# Redesigning a minibinder for a Mucilaginibacter HPt domain

The target is a histidine-containing phosphotransfer (HPt) domain-containing protein from Mucilaginibacter, possibly just one domain of it. The starting design is a helical minibinder of 93 residues, with no reliably predicted way of sitting on the target. Nothing here has been tested at the bench: all structures and effects on binding are computed.

Target sequence: MSYSKPYNLAMIYAISDNNQEFFEQLISVFADTISKDNELLKETAVKGDWREVGQLAHKMKSSIGHFQVDVLKDTILQLEHYQNSSPDELNAHVRELDRVINDVLVNLKAEFPEIFNQ

Starting design: SDLIEMIAKLLAAALISKDPEKRLFALEFILDSFLGEDEKKEAAKALEIVFENANESKEEILRKVRKELKGASEKVRRLVLSALKELFKLREQ

In silico complex, binder last:
């Protein structure tokens, strides 16, 4: 059985330079920000405002990259460049983004319960 | 309020790092994560003042940073000034 986590924290560990508090704060800020951005992106997609979806996707692309959520690499680019896709295709990308972001959050909470238990 | 304060503490922790490469990478990550492109440029210009004036008093650094931020958005001003306040606390420890 071969499971891989939906992220890779190698870059985050490197930035943290053995500072555990800083590392945990980066995780907490990432989780809070990506969760809020995903919820706003879904709300924006329901309204059909694909230009604003693209701007949100552009913002999210950096942190997704730094946390190496590699499965989302194509999805986030397709949403950023929304003009290249039909609304049906874009909605499918929104659903994939939501699925993977929730998987990321579940895995981070399982790996770092002390960060997320208040 | 809560988010800006949390990000400001992260920026302060990054700014105190003595490894310039790790400092730059962490700053870029943090700014990229929370600011739009224009806001990021505003914040970066203000934070450069800290490095350009490393040997000056905190009062002089704050004066120069406030002057640089007069045209910046309220979000950027709050973030940068809070980060500097946290940085100076860390340096005094």
């Amino acid at each position: 059985m071969s499971y891989s986590k939906p992220y890779n924290l190698a870059m985050i560990y490197a930035i943290s330079d053995n500072n555990q508090e800083f590392f945990e704060q980066l995780i907490s800020v990432f989780a809070d920000t990506i969760s809020k951005d995903n919820e706003l992106l879904k709300e924006t997609a329901v309204k059909g405002d694909w230009r604003e979806v693209g701007q949100l996707a552009h913002k999210m692309k950096s942190s997704i990259g730094h946390f190496q959520v590699d499965v989302l690499k194509d999805t986030i680019l397709q949403l950023e460049h929304y003009q290249n896709s039909s609304p049906d295709e874009l909605n499918a990308h929104v659903r994939e983004l939501d699925r993977v972001i929730n998987d990321v959050l579940v895995n981070l909470k399982a790996e770092f319960p002390e960060i997320f238990n208040q | 309020s809560d988010l800006i304060e949390m990000i400001a503490k992260l920026l302060a922790a990054a700014l105190i790092s003595k490894d310039p490469e790790k400092r730059l990478f962490a700053l870029e990550f943090i700014l990229d994560s929370f600011l739009g492109e224009d806001e990021k440029k505003e914040a970066a210009k203000a934070l450069e003042i800290v490095f350009e004036n490393a040997n000056e008093s905190k009062e002089e650094i704050l004066r120069k940073v406030r002057k640089e931020l007069k045209g910046a958005s309220e979000k950027v001003r709050r973030l940068v000034l809070s980060a500097l306040k946290e940085l100076f606390k860390l340096r005094e420890q």

Each candidate makes one or more substitutions in the running best, initially the starting design, and is compared with it.

1. Ala13→His changes a residue in the binder's first helix whose contacts are uncertain. Predicted affinity is roughly maintained. The binder still has no settled placement, so the histidine cannot be assigned a partner.

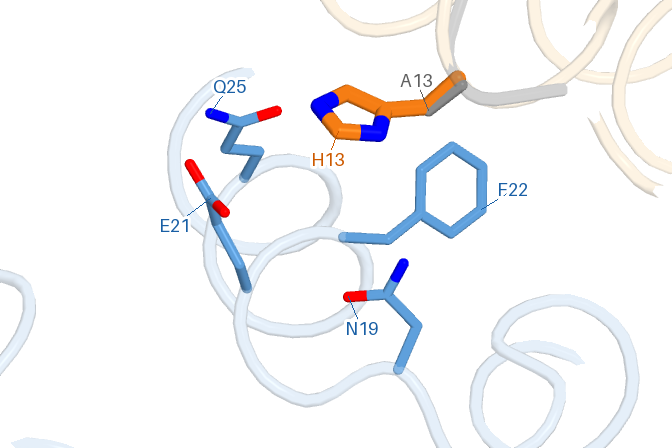
Ala13→His, with the old side chain in gray, the new one in orange, and target Asn19, Glu21, Phe22 and Gln25 in blue. The close-ups each come from a single predicted structure, whose polar contacts are dashed; the text goes by what most predictions agree on, which may be fewer bonds.

2. Ser33→Arg puts a long, charged side chain in the second helix, where the serine's contacts are also unknown. As far as predicted binding goes, it is detrimental. The placement remains uncertain, leaving no contacts to explain the loss.

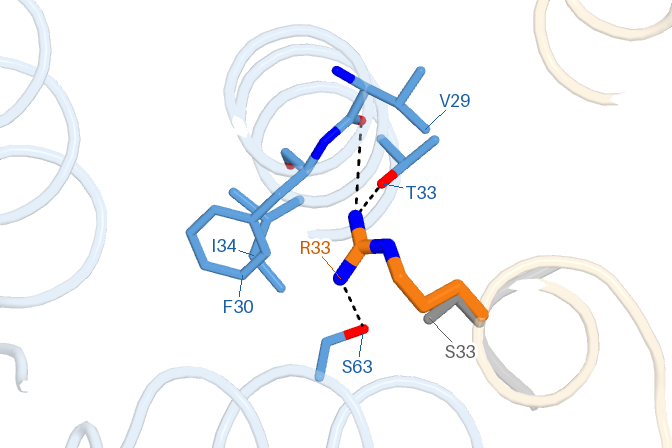
Ser33→Arg near target Val29, Phe30, Thr33, Ile34 and Ser63.

3. Glu37→Asp shortens an acidic side chain in the third helix that has no established partner. The effect on modelled binding is strongly favorable, and this becomes the running best. The binder now takes a well-defined position, with its Asp37 hydrogen-bonded to target His58. Since the charge is unchanged, the shorter reach probably places the carboxylate better.

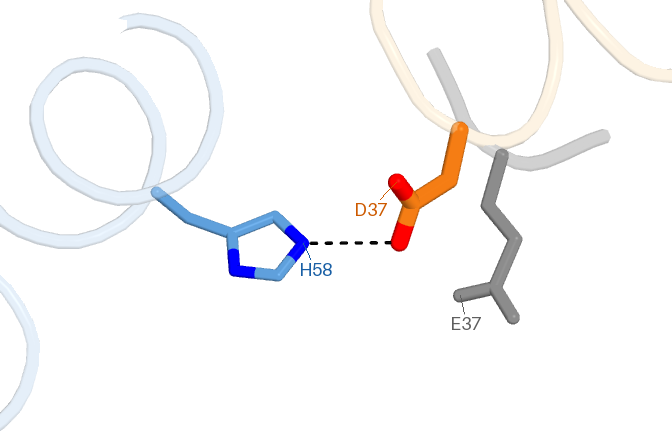
Glu37→Asp beside target His58.

4. Ser1→Met + Leu10→Ala + Glu28→Asp come together. The binder's terminal Ser1 grazes target Lys36, its first-helix Leu10 rests against target Phe22, Gln25, Leu26 and Val29, and its second-helix Glu28 has no lasting contact. Were the binder to take on all three, the expected result would be weaker binding, so they are dropped. Met1 and Asp28 hold nothing on the target, and Ala10 only brushes it. Binder Phe29, Ile30 and Ser33 gain packing while Phe34 loses some, and no single substitution can be blamed.

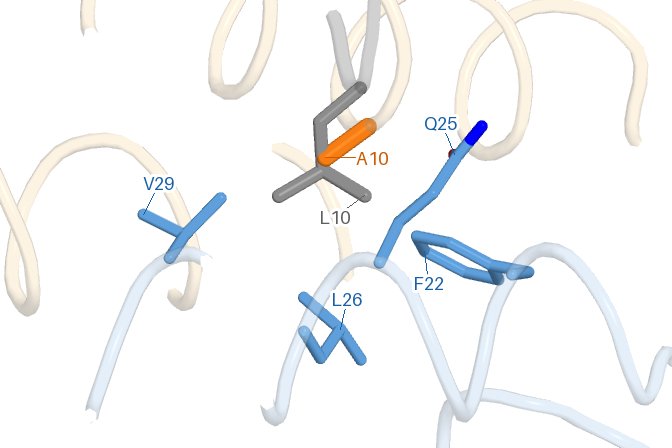
Leu10→Ala with target Phe22, Gln25, Leu26 and Val29.

5. Met6→Lys + Ser17→Val + Phe25→Thr span the first helix, a loop and the second helix. Met6 lies against target Ser28 and Val29, Ser17 has no regular partner, and Phe25 leans on target Ile15. The set yields a tighter predicted binder and is carried forward. Lys6 forms a salt bridge with target Asp32, which binder Leu3 stops touching. Thr25 still meets target Ile15, and Val17 makes no stable contact. The charge pair is a plausible contributor, though its effect is not isolated.

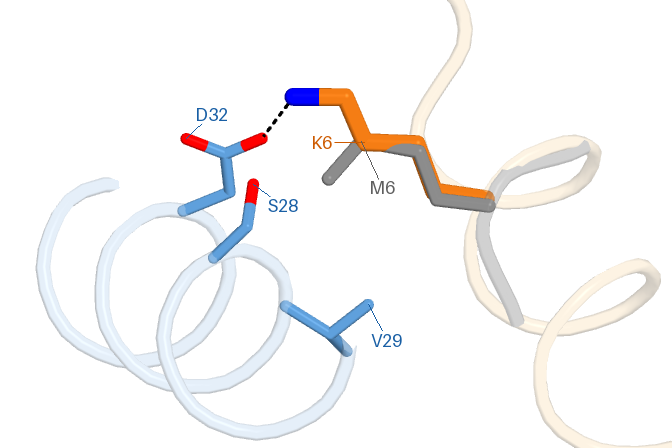
Met6→Lys with target Ser28, Val29 and Asp32.

6. Leu10→Ala, now alone, trims the side chain lying against target Phe22, Gln25, Leu26 and Val29. It stabilizes the modelled complex and joins the running best. Ala10 hardly reaches the target, but binder Lys6 gains packing against target Ser28 and Asp32, and binder Ile7 against target Val29. The second helix gives up some contacts with target Ile15 and His66. A smaller residue may let the first helix settle closer. Candidate 4's loss could therefore reflect its other substitutions or its different background.

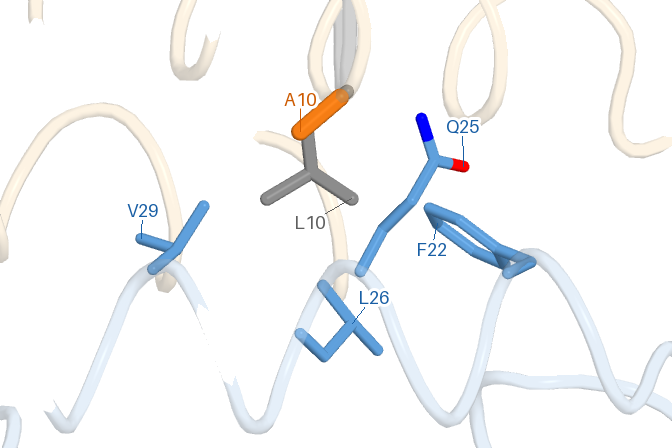
Leu10→Ala facing target Phe22, Gln25, Leu26 and Val29.

7. Ala13→Asn adds an amide where alanine touches target Phe22. Computed affinity holds about level, and the running best stays. Asn13 keeps that contact and hydrogen-bonds to target Gln25, while the backbone hydrogen bond between binder Phe34 and target Lys59 disappears. The two changes may cancel.

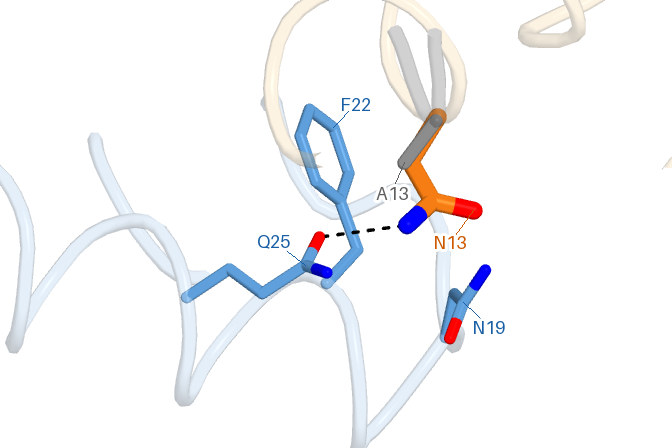
Ala13→Asn near target Asn19, Phe22 and Gln25.

8. Ile7→Val removes one carbon from a first-helix residue resting on target Val29. For predicted binding, the substitution is neutral and is not kept. Valine reaches the same partner, suggesting that the extra carbon matters little.

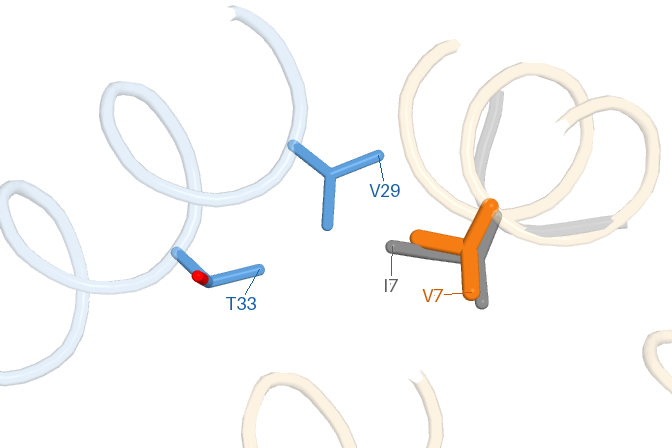
Ile7→Val beside target Val29 and Thr33.

9. Ala10→Gln + Asp32→Arg + Asp37→Glu alter three helices. Binder Ala10 skims target Phe22, Gln25 and Val29, while binder Asp32 and Asp37 hydrogen-bond to target Ser62 and His58, respectively. The effect on modelled binding is severely detrimental, and the binder can no longer be placed reliably. Undoing candidate 3 is a likely cause, though the added bulk and the charge reversal may contribute.

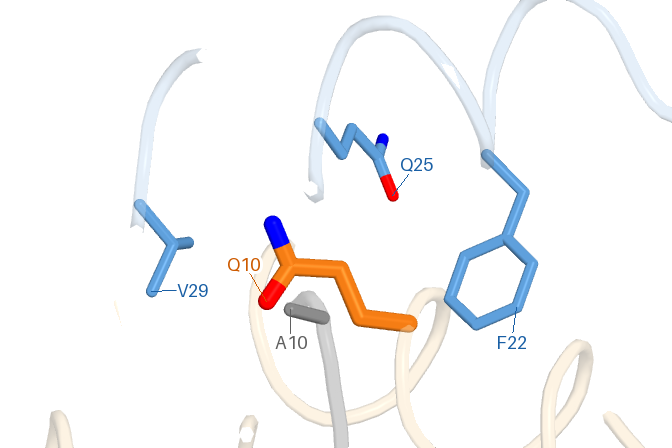
Ala10→Gln with target Phe22, Gln25 and Val29.

10. Val17→Ile enlarges a loop residue that, in the running best, sits against target Phe22. Adopting it would bring essentially no change in predicted binding, so valine stays. Ile17 only grazes that ring and binder Ala14 loses it, while binder Phe29 and Ser33 gain packing elsewhere. The contacts seem to be redistributed without net benefit.

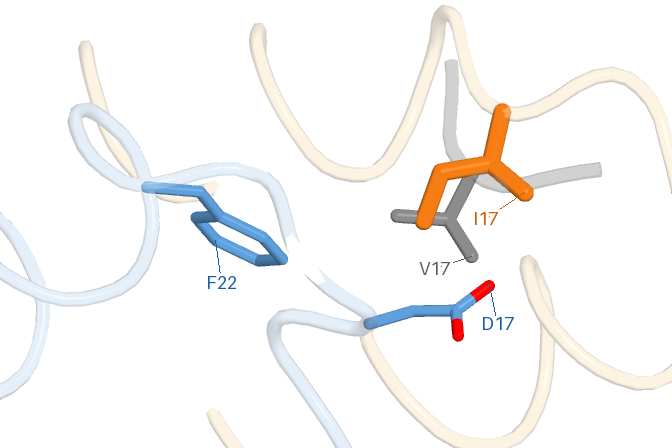
Val17→Ile near target Asp17 and Phe22.

11. Leu3→Met replaces a first-helix residue in contact with target Thr33. It yields a binder predicted to be about equivalent to the running best, which is retained. Methionine lies against target Asp32 instead, apparently trading one modest contact for another.

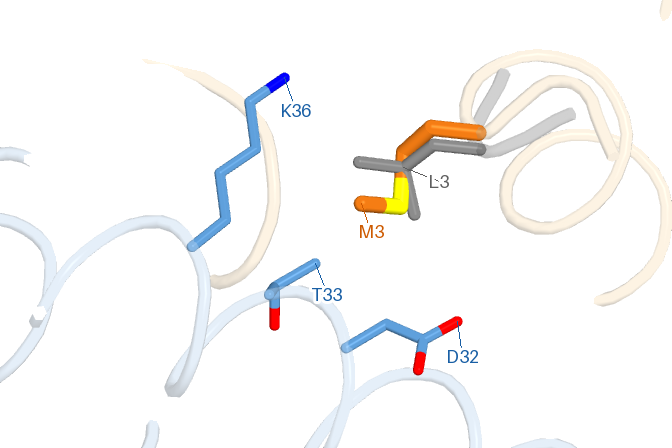
Leu3→Met with target Asp32, Thr33 and Lys36.

12. Phe29→Tyr adds a hydroxyl to a second-helix ring nestled among target Leu26, Phe30, Ser63, His66 and Phe67. It greatly destabilizes the predicted complex. Tyrosine hydrogen-bonds to the backbone of target Leu26 but loses target Phe30, and binder Ser33 loses its hydrogen bond to target Ser63. This largely nonpolar pocket probably cannot fit the hydroxyl without shifting the ring and its neighbors.

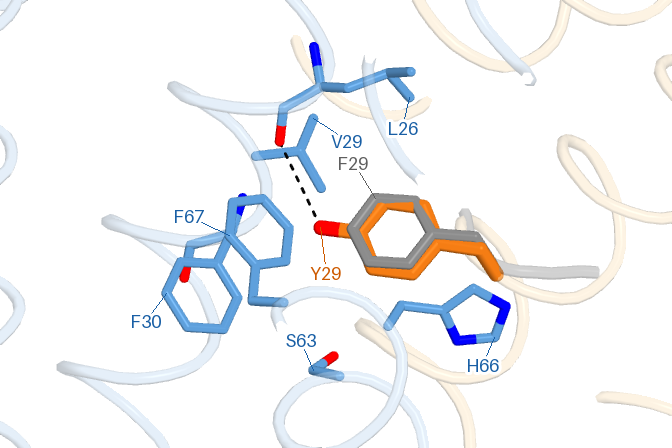
Phe29→Tyr among target Leu26, Phe30, Ser63, His66 and Phe67.

13. Glu60→Ser removes a charge from the fourth helix, at a position with no sustained target contact. Expected affinity is maintained, and the running best is unchanged. Serine makes no contact either, which fits a site away from the interface.

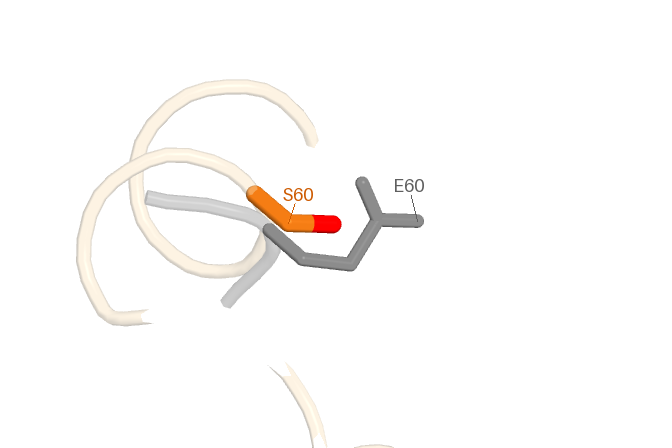
Glu60→Ser, with no target residue close enough to be drawn.

14. Ala10→Tyr puts a large ring where alanine lightly touches target Phe22, Gln25 and Val29. As far as modelled binding goes, it is highly detrimental. Tyrosine presses against target Gln25, Ser28 and Val29, while binder Lys6 loses its hydrogen bond to target Ser28 and its packing there and on target Asp32. The bulk probably props the first helix away, consistent with candidate 6.

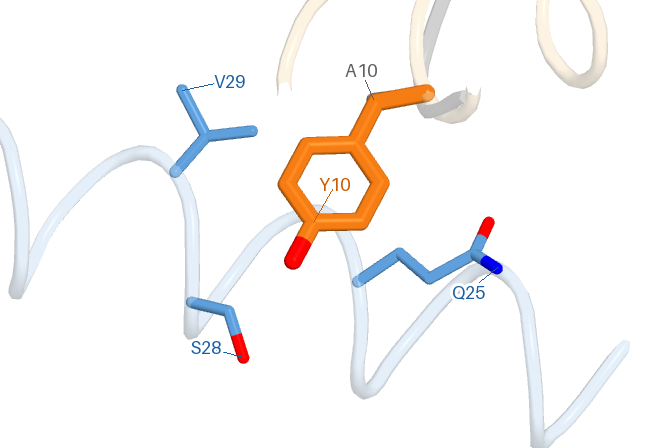
Ala10→Tyr beside target Gln25, Ser28 and Val29.

15. Ser33→Thr adds a methyl group to a serine that touches target Thr33 and hydrogen-bonds to target Ser63. The predicted effect on binding is strongly unfavorable. Threonine touches both partners but loses the hydrogen bond, and binder Phe29 parts from target Phe30. The site appears too tight for a branched side chain.

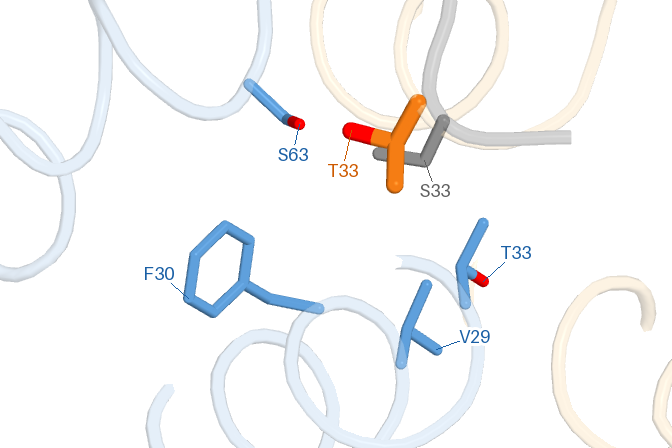
Ser33→Thr with target Val29, Phe30, Thr33 and Ser63.

16. Ala10→Gly + Phe29→Leu + Asp37→Gln change the alanine skimming target Phe22, Gln25 and Val29, the ring in the target's pocket, and the aspartate bonded to target His58. Taking on all three would bring a large loss of computed binding. Gly10 makes only glancing contact, Leu29 keeps just target Ser63 and His66, and Gln37 has no steady partner. The underfilled pocket and the missing hydrogen bond are both plausible causes, but the substitutions cannot be separated.

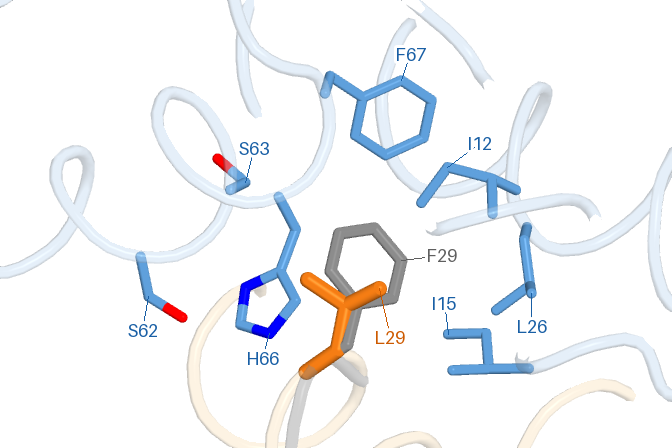
Phe29→Leu with target residues including Leu26, Ser63, His66 and Phe67.

17. Ala13→Ser adds a hydroxyl to the residue resting on target Phe22. It leaves the predicted stability of the complex about unchanged and is not kept. Like asparagine, serine retains that contact and hydrogen-bonds to target Gln25, while binder Phe34 loses its backbone bond with target Lys59. The same trade may be at work.

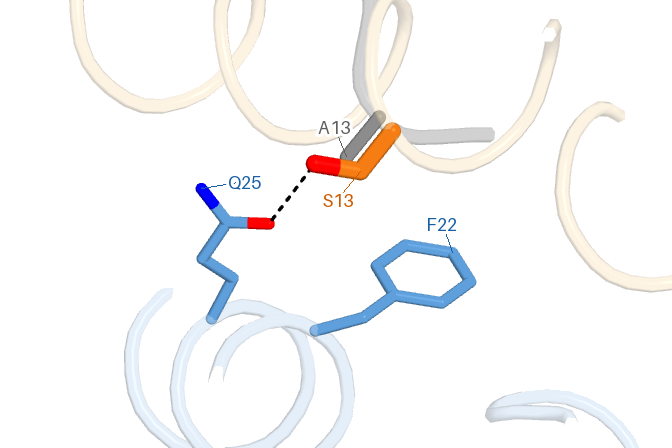
Ala13→Ser beside target Phe22 and Gln25.

The overall best is candidate 6, which carries Met6→Lys + Leu10→Ala + Ser17→Val + Phe25→Thr + Glu37→Asp. It is predicted to bind far better than the starting design, with a confidently modelled interface.

Final design: SDLIEKIAKALAAALIVKDPEKRLTALEFILDSFLGDDEKKEAAKALEIVFENANESKEEILRKVRKELKGASEKVRRLVLSALKELFKLREQ

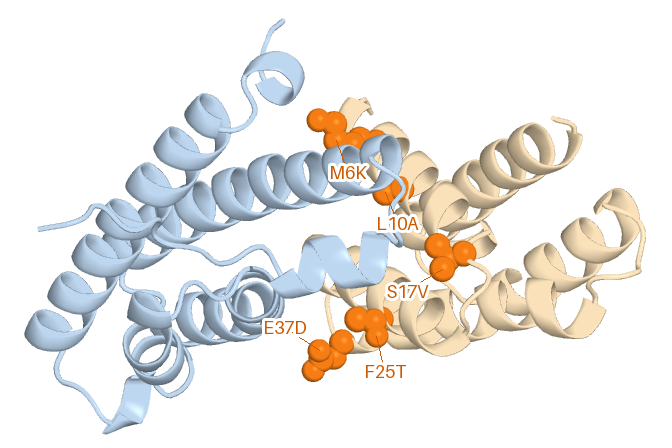
The final complex, with the target in pale blue, the binder in pale orange and the side chains that differ from the start as orange spheres.

The predictions favor a binder that fits this target closely at a few positions. At binder position 37 they favor aspartate, bonded to target His58, over the longer glutamate. In the second helix they favor Phe29 in the pocket lined by target Leu26, Phe30 and Phe67, and a small, unbranched Ser33 bonded to target Ser63. In the first helix they favor alanine at position 10, alongside a Lys6 that pairs with target Asp32, although the lysine's benefit is seen only as part of a group.

Binder positions 3, 7, 13, 17 and 60 tolerate the single substitutions tried, without clear gain. What the predictions warn against is extra bulk at binder positions 10, 29 and 33, where a new contact can come at the expense of those its neighbors already make.